Designing a minibinder against an Achromobacter LprI-like protein

The target was the lysozyme inhibitor LprI-like N-terminal domain-containing protein from Achromobacter.

Target sequence: MRIAIMAAAGLMLMQAAGAQAQPQPQLRPIDCSKAATQTDMSMCADQAYRKSDADLNAAYKEVNARLKDDKTALTQFHAAQRAWLFFRDAECAFASAGTSGGSAYPMALSTCLDKLTQARTKELQAYLKCEEGDLTCPVPGKP

Starting minibinder sequence: PSEEDKRTAQRMLNELGVAFVGIDEDDDEAWDSLERQIVELRDFAAERGLGVVAGLAISLEKIVARLRNM

Folding the sequences together gives this model.
């Protein structure tokens, strides 16, 4: 398991610059269909990511509940999810590195995180829909 | 940031990744050690102007805190 993570981590360090993604206080409601400034766009991208991250965690908890009586599968699922979480953050740090040091960096980072998180959430949700007896699905059906 | 700082942050991040993915979730000392490693990387990266790495460490801090409390 160690090898794949080390390769992803190496790429991010080549691009280090001074910009950071910062949580921004919610000063007033923003209609994200009309976001025009970079500040508004960054806040909206962060909001979208926070929503998809919450959806992921909800799906993760449901898969855990389905696996509660299979310690081996639960351990494997937890390890897979940890590996995926590290990959997501490393990939998005790499993918957004060209904007580091600029005002577009927080938006680029949050957009990448949101995209990957939505896709993973759909994968976990698909596990929750496995039919009984499907040997290609590692998650038992709902009791 | 110097080339040496980048190499140091790379080593710290590699070690952190191995520890995070392979953690024994029932071992509280392992979780404590992982959290210390993340804080060390965050502080090192921020002090040396490695903003992308510092941001990654901040995100990992939140992830680890959440997973530990599930």
């Amino acid at each position: 398991m160690r090898i794949a993570i080390m390769a992803a981590a190496g790429l991010m360090l080549m691009q280090a610059a001074g910009a950071q993604a910062q949580p921004q206080p919610q000063l007033r409601p923003i209609d994200c269909s009309k976001a025009a400034t970079q500040t508004d766009m960054s806040m909206c991208a962060d909001q979208a990511y926070r929503k998809s991250d919450a959806d992921l965690n909800a799906a993760y908890k449901e898969v855990n509940a389905r696996l509660k009586d299979d310690k081996t599968a639960l351990t494997q699922f937890h390890a897979a999810q940890r590996a995926w979480l590290f990959f997501r953050d490393a990939e998005c740090a790499f993918a957004s590195a060209g904007t580091s040091g600029g005002s577009a960096y927080p938006m680029a980072l949050s957009t990448c995180l949101d995209k990957l998180t939505q896709a993973r959430t759909k994968e976990l949700q698909a596990y929750l829909k496995c039919e009984e007896g499907d040997l290609t699905c590692p998650v038992p059906g709902k009791p | 940031p110097s080339e040496e700082d980048k190499r140091t942050a790379q080593r710290m991040l590699n070690e952190l990744g191995v520890a995070f993915v392979g953690i024994d979730e029932d071992d509280d000392e392992a979780w404590d050690s992982l959290e210390r490693q993340i804080v060390e990387l965050r502080d090192f990266a921020a002090e040396r102007g490695l903003g992308v790495v510092a941001g990654l460490a901040i995100s990992l801090e939140k992830i680890v805190a959440r997973l530990r409390n599930m």

All structures and binding effects described here were predicted by computation, not measured.

The first design combined E25L and D26Q in a binder loop. Glu25 had hydrogen-bonded to target His78 and formed a salt bridge with target Arg82, while Asp26 paired with target Lys71. The edits were predicted to be strongly affinity-reducing. The variant could not be placed reliably on the target, probably because the loop no longer offered negative charge to this basic patch.

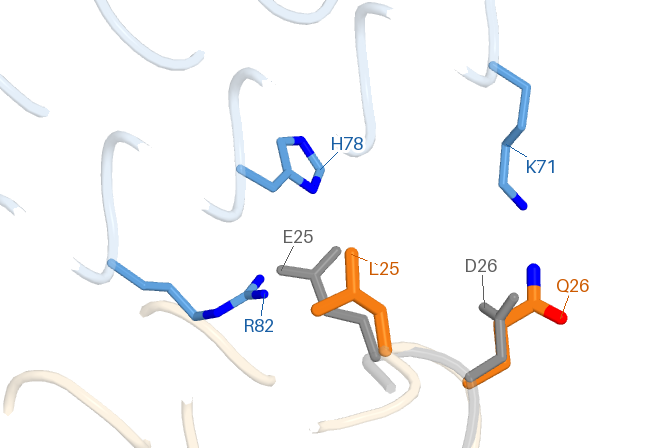
E25L and D26Q laid onto the earlier pose, with old side chains gray, new ones orange, and target Lys71, His78 and Arg82 blue. These views use one predicted model apiece and draw its polar contacts as dashes; the text goes by what most predictions agree on, which may be fewer bonds.

V21A shortened a residue in the binder's first helix that rested against target Ala83 and hydrogen-bonded through its backbone to target Arg82. Following this edit, the binder was expected to bind much more weakly. No dependable pose emerged. Since alanine can make the same backbone bond, the loss of valine's nonpolar bulk was the likelier cause.

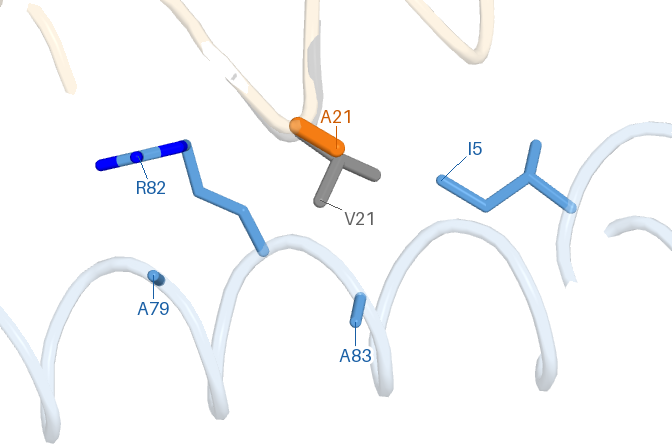
V21A laid onto the earlier pose, near target Ala79, Arg82 and Ala83.

L60I altered a residue in the binder's third helix that lay against target Phe86. Against the starting design, the variant won on predicted affinity and became the best design so far. Ile60 still met Phe86, but the pose shifted: binder Leu56 reached target Ala90, while binder Val52 and Met70 left target Tyr105 and Lys61, respectively. The different branching may have seated the helix better. L60I was carried forward.

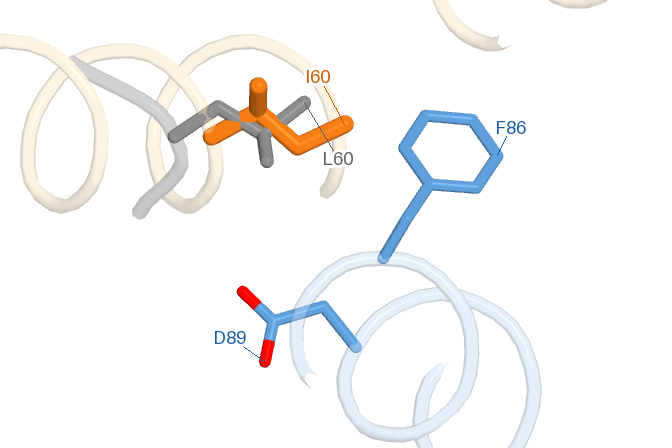
L60I beside target Phe86 and Asp89.

I23D placed an acid in the binder loop, where Ile23 had packed against target Arg82 and made a backbone hydrogen bond to it. The prediction classed this edit as strongly affinity-reducing. The model found no convincing complex, suggesting that nonpolar contact with the arginine mattered more here than an opposite charge.

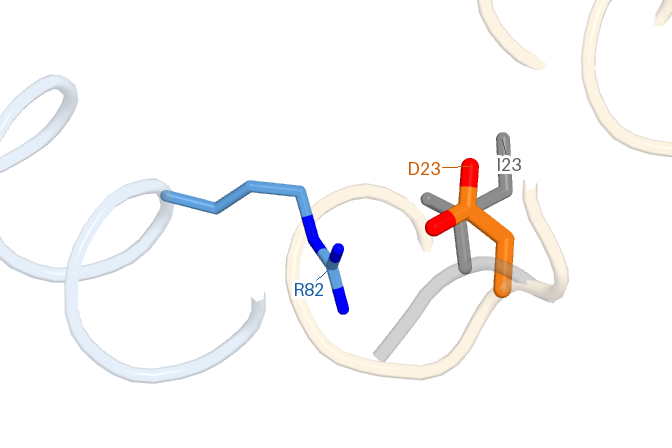
I23D laid onto the earlier pose, beside target Arg82.

L13Y and G17Q changed the binder's first helix, where Leu13 lay against target Phe86 and Gly17 only grazed it. Following these edits, predicted binding was much weaker. No reliable pose remained. Larger, more polar side chains may have crowded Phe86, although the two effects could not be separated.

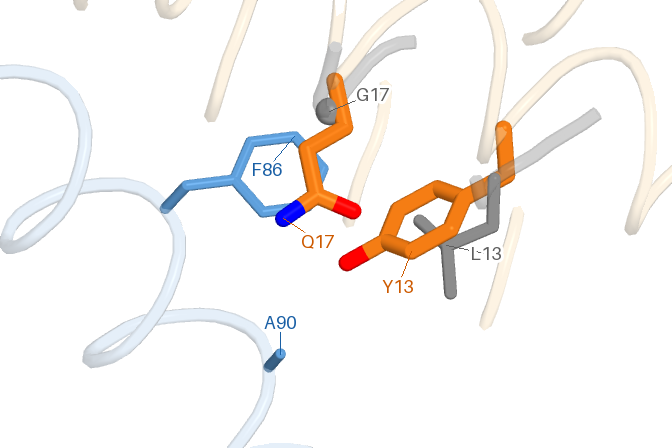
L13Y and G17Q near target Phe86 and Ala90.

M70A trimmed the binder's terminal residue, which had rested on target Asn57 and Tyr60. Against the best design so far, the variant lost on predicted affinity. Ala70 made no lasting contact, and binder Arg66 also lost its packing against Asn57. Methionine's long side chain probably helped hold down this end of the binder.

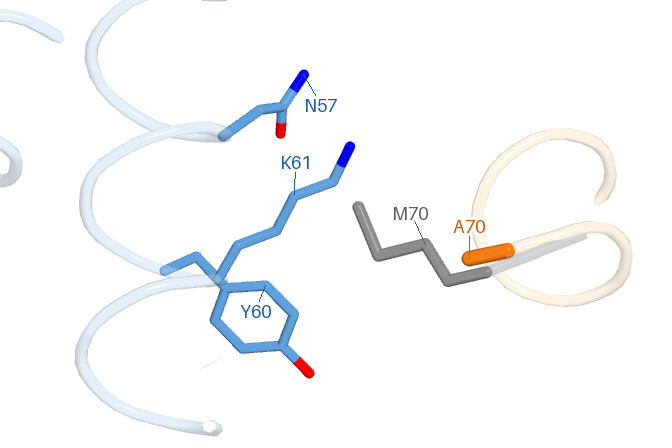
M70A near target Asn57, Tyr60 and Lys61.

F20D replaced a ring in the binder's first helix. Phe20 had touched target Arg82 and Phe86, with a backbone hydrogen bond to the arginine. The computed effect was a large reduction in affinity. The variant had no trustworthy pose, plausibly because a short, charged side chain could not replace the ring's broad nonpolar surface.

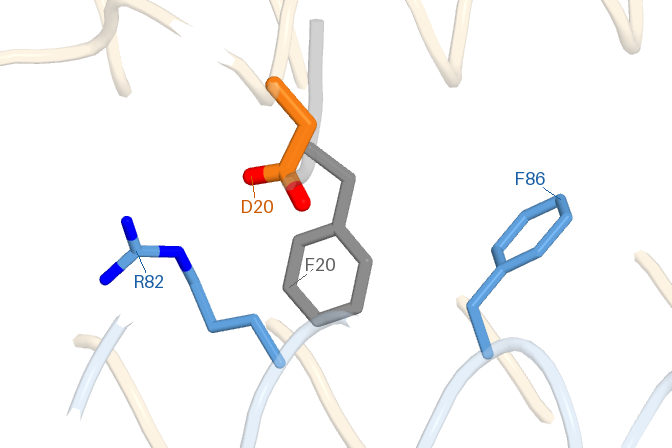
F20D laid onto the earlier pose, beside target Arg82 and Phe86.

Another design paired F20D with I63M, changing both that ring and a third-helix isoleucine that touched target Leu85. Following the pair, the binder was predicted to bind far more weakly. Again it could not be placed with confidence. F20D alone had done as much, so little could be learned about methionine at position 63.

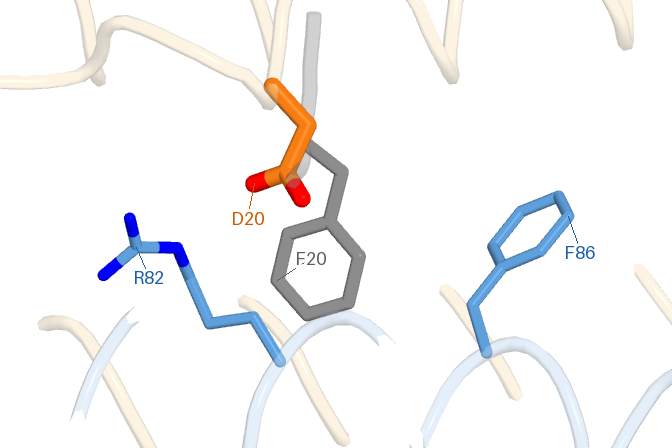
F20D from the paired design, laid onto the earlier pose beside target Arg82 and Phe86.

I23L changed the binder loop residue lying against target Arg82, and the accompanying V39T changed a second-helix residue with no persistent target contact. Against the best design so far, the variant roughly tied on predicted affinity and was not kept. Leu23 preserved both the packing and the backbone bond, Thr39 made no regular contact, and binder Met70 regained target Lys61. Position 23 apparently accepted either aliphatic shape.

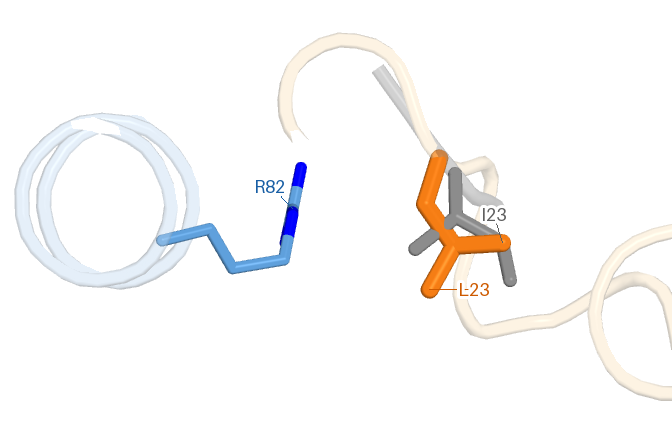
I23L beside target Arg82.

G17Y and L67V edited the binder's first and third helices. Gly17 had brushed target Phe86, and Leu67 had lightly touched target Tyr60, Arg82 and Leu85. Together the edits were predicted to be strongly affinity-reducing. Tyr17 lay against target Ala83 and Phe86, Val67 only grazed Leu85, and binder Ile63 reached target Asp89. However, binder Phe20, Glu25 and Arg66 lost their packing against target Phe86, Arg82 and Asn57, respectively. The tyrosine may have displaced Phe20, though shortening residue 67 could also have contributed.

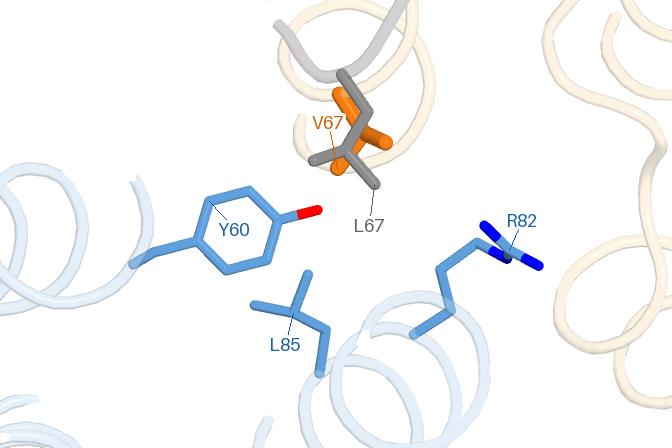
L67V near target Tyr60, Arg82 and Leu85.

V52I enlarged a residue in the binder's third helix that touched target Ala93 and Ala97. Following this edit, the binder was expected to bind about as strongly as before, and valine was retained. Ile52 kept Ala93 but traded Ala97 for target Ser100 and Tyr105, while binder Arg66 gained a hydrogen bond to target Asn57. These added contacts brought no evident advantage.

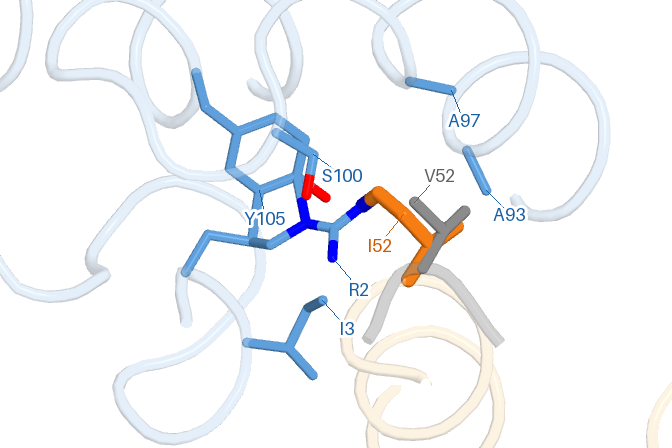
V52I among target Ala93, Ala97, Ser100 and Tyr105.

L56Y introduced a ring into the binder's third helix, where leucine had nestled against target Asp89, Ala90 and Ala93. Against the best design so far, the variant lost heavily on predicted affinity. No credible pose was found, perhaps because tyrosine was too bulky to fit between the closely apposed helices.

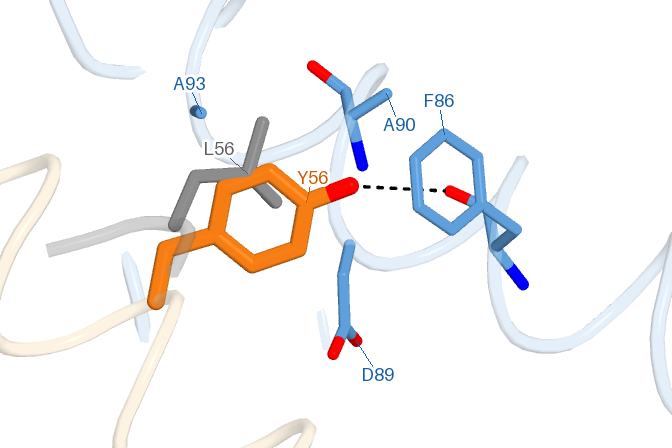
L56Y near target Phe86, Asp89, Ala90 and Ala93.

I23L was next combined with I63D. Binder Ile23 had lain against target Arg82, and Ile63, in the binder's third helix, against target Leu85. The pair was predicted to be strongly affinity-enhancing, and both edits were carried forward in the new best design so far. Leu23 kept the contacts with Arg82. Asp63 still touched Leu85 and formed a salt bridge with target Arg88, despite the nearby negative charge of target Asp89. Binder Phe20 also reached Leu85, and binder Ser59 exchanged its hydrogen bond to Asp89 for packing. The earlier tie involving I23L pointed to the salt bridge as the likely source of the gain, but I63D was never tried alone.

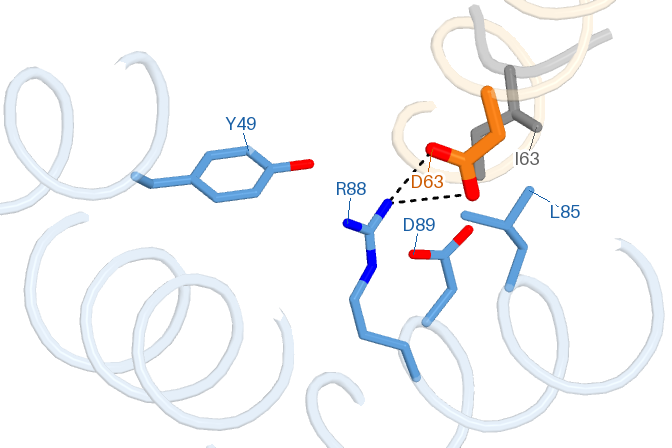
I63D among target Tyr49, Leu85, Arg88 and Asp89.

F20I and G22A changed the end of the binder's first helix. Phe20 had spanned target Arg82, Leu85 and Phe86, whereas Gly22 scarcely met Arg82. Following these edits, modelled binding was weaker. Ile20 kept its contacts with Arg82 and Phe86 but missed Leu85, Ala22 remained marginal, and binder Arg66 lost its packing against target Asn57. The ring's longer reach may have mattered, though a cost from G22A could not be excluded.

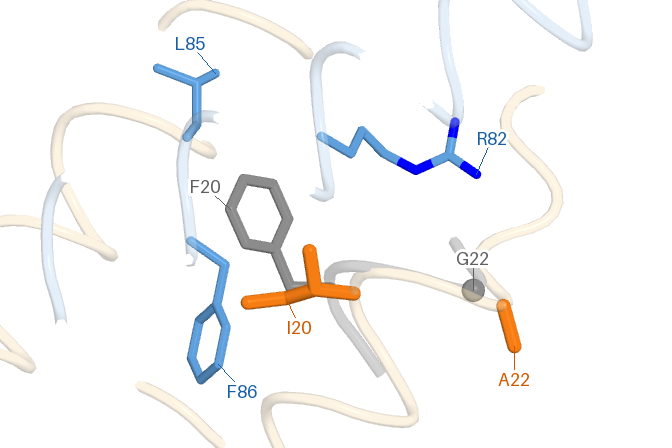
F20I and G22A near target Arg82, Leu85 and Phe86.

L23R put a positive charge in the binder loop, where leucine had held target Arg82 through packing and a backbone hydrogen bond. Against the best design so far, the variant fell far behind on predicted affinity. It yielded no reliable complex. Repulsion between the arginines may have contributed, but aspartate had also fared badly here, so a need for nonpolar packing was the simpler explanation.

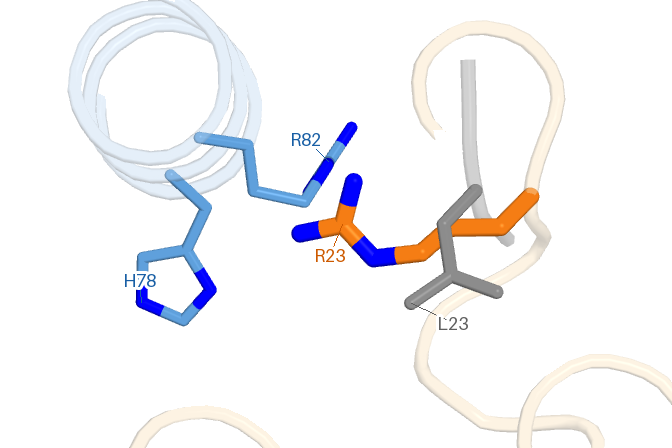
L23R laid onto the earlier pose, near target His78 and Arg82.

L13F enlarged the leucine in the binder's first helix that rested on target Phe86. The edit was predicted to be affinity-reducing. Phe13 still touched Phe86, but the pose shifted, and binder Val52 and Leu56 lost target Ala97 and Ala90, respectively. The larger ring probably disturbed the seating of the third helix, consistent with the poor showing of the design containing L13Y.

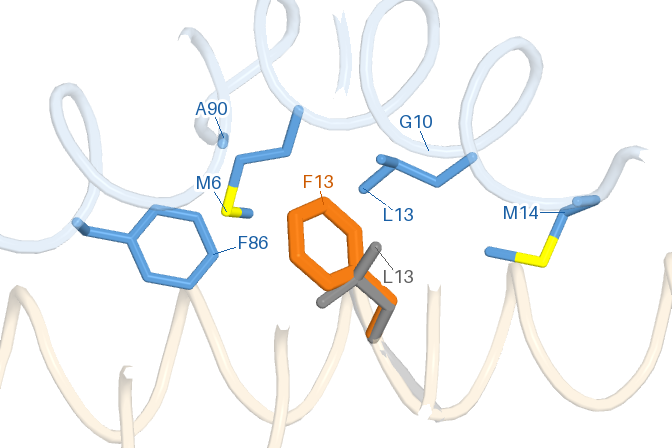
L13F with the old binder laid onto the new pose, near target Phe86 and Ala90.

The best design overall carried I23L, L60I and I63D. It had a confidently modelled interface and was predicted to bind far better than the starting design.

Final sequence: PSEEDKRTAQRMLNELGVAFVGLDEDDDEAWDSLERQIVELRDFAAERGLGVVAGLAISIEKDVARLRNM

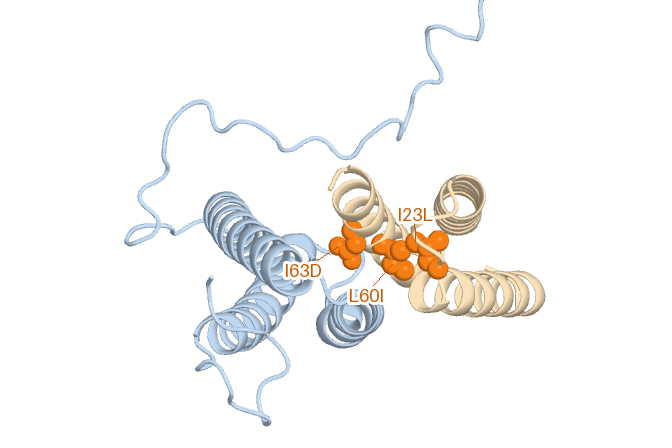
The whole final complex, with the target pale blue, the binder pale orange, and the side chains changed by I23L, L60I and I63D as orange spheres.

The predictions favored a closely fitted nonpolar surface along the target helix from Arg82 to Ala93. On the binder, this meant phenylalanine at 20, valine at 21, leucine or isoleucine at 23, leucine at 13 and 56, and isoleucine at 60. Position 52 accepted valine or isoleucine, while position 70 preferred long methionine to alanine against target Asn57 and Tyr60. Acids were favored where they formed salt bridges: binder Glu25, Asp26 and, by inference, Asp63, facing target Arg82, Lys71 and Arg88.

The predictions argued against charge at binder positions 20 and 23, aromatic bulk at 13 and 56, trimming 21 or 70 to alanine, and removing both loop acids. Large residues in place of binder Gly17 also looked unfavorable, although they were tried only alongside other edits.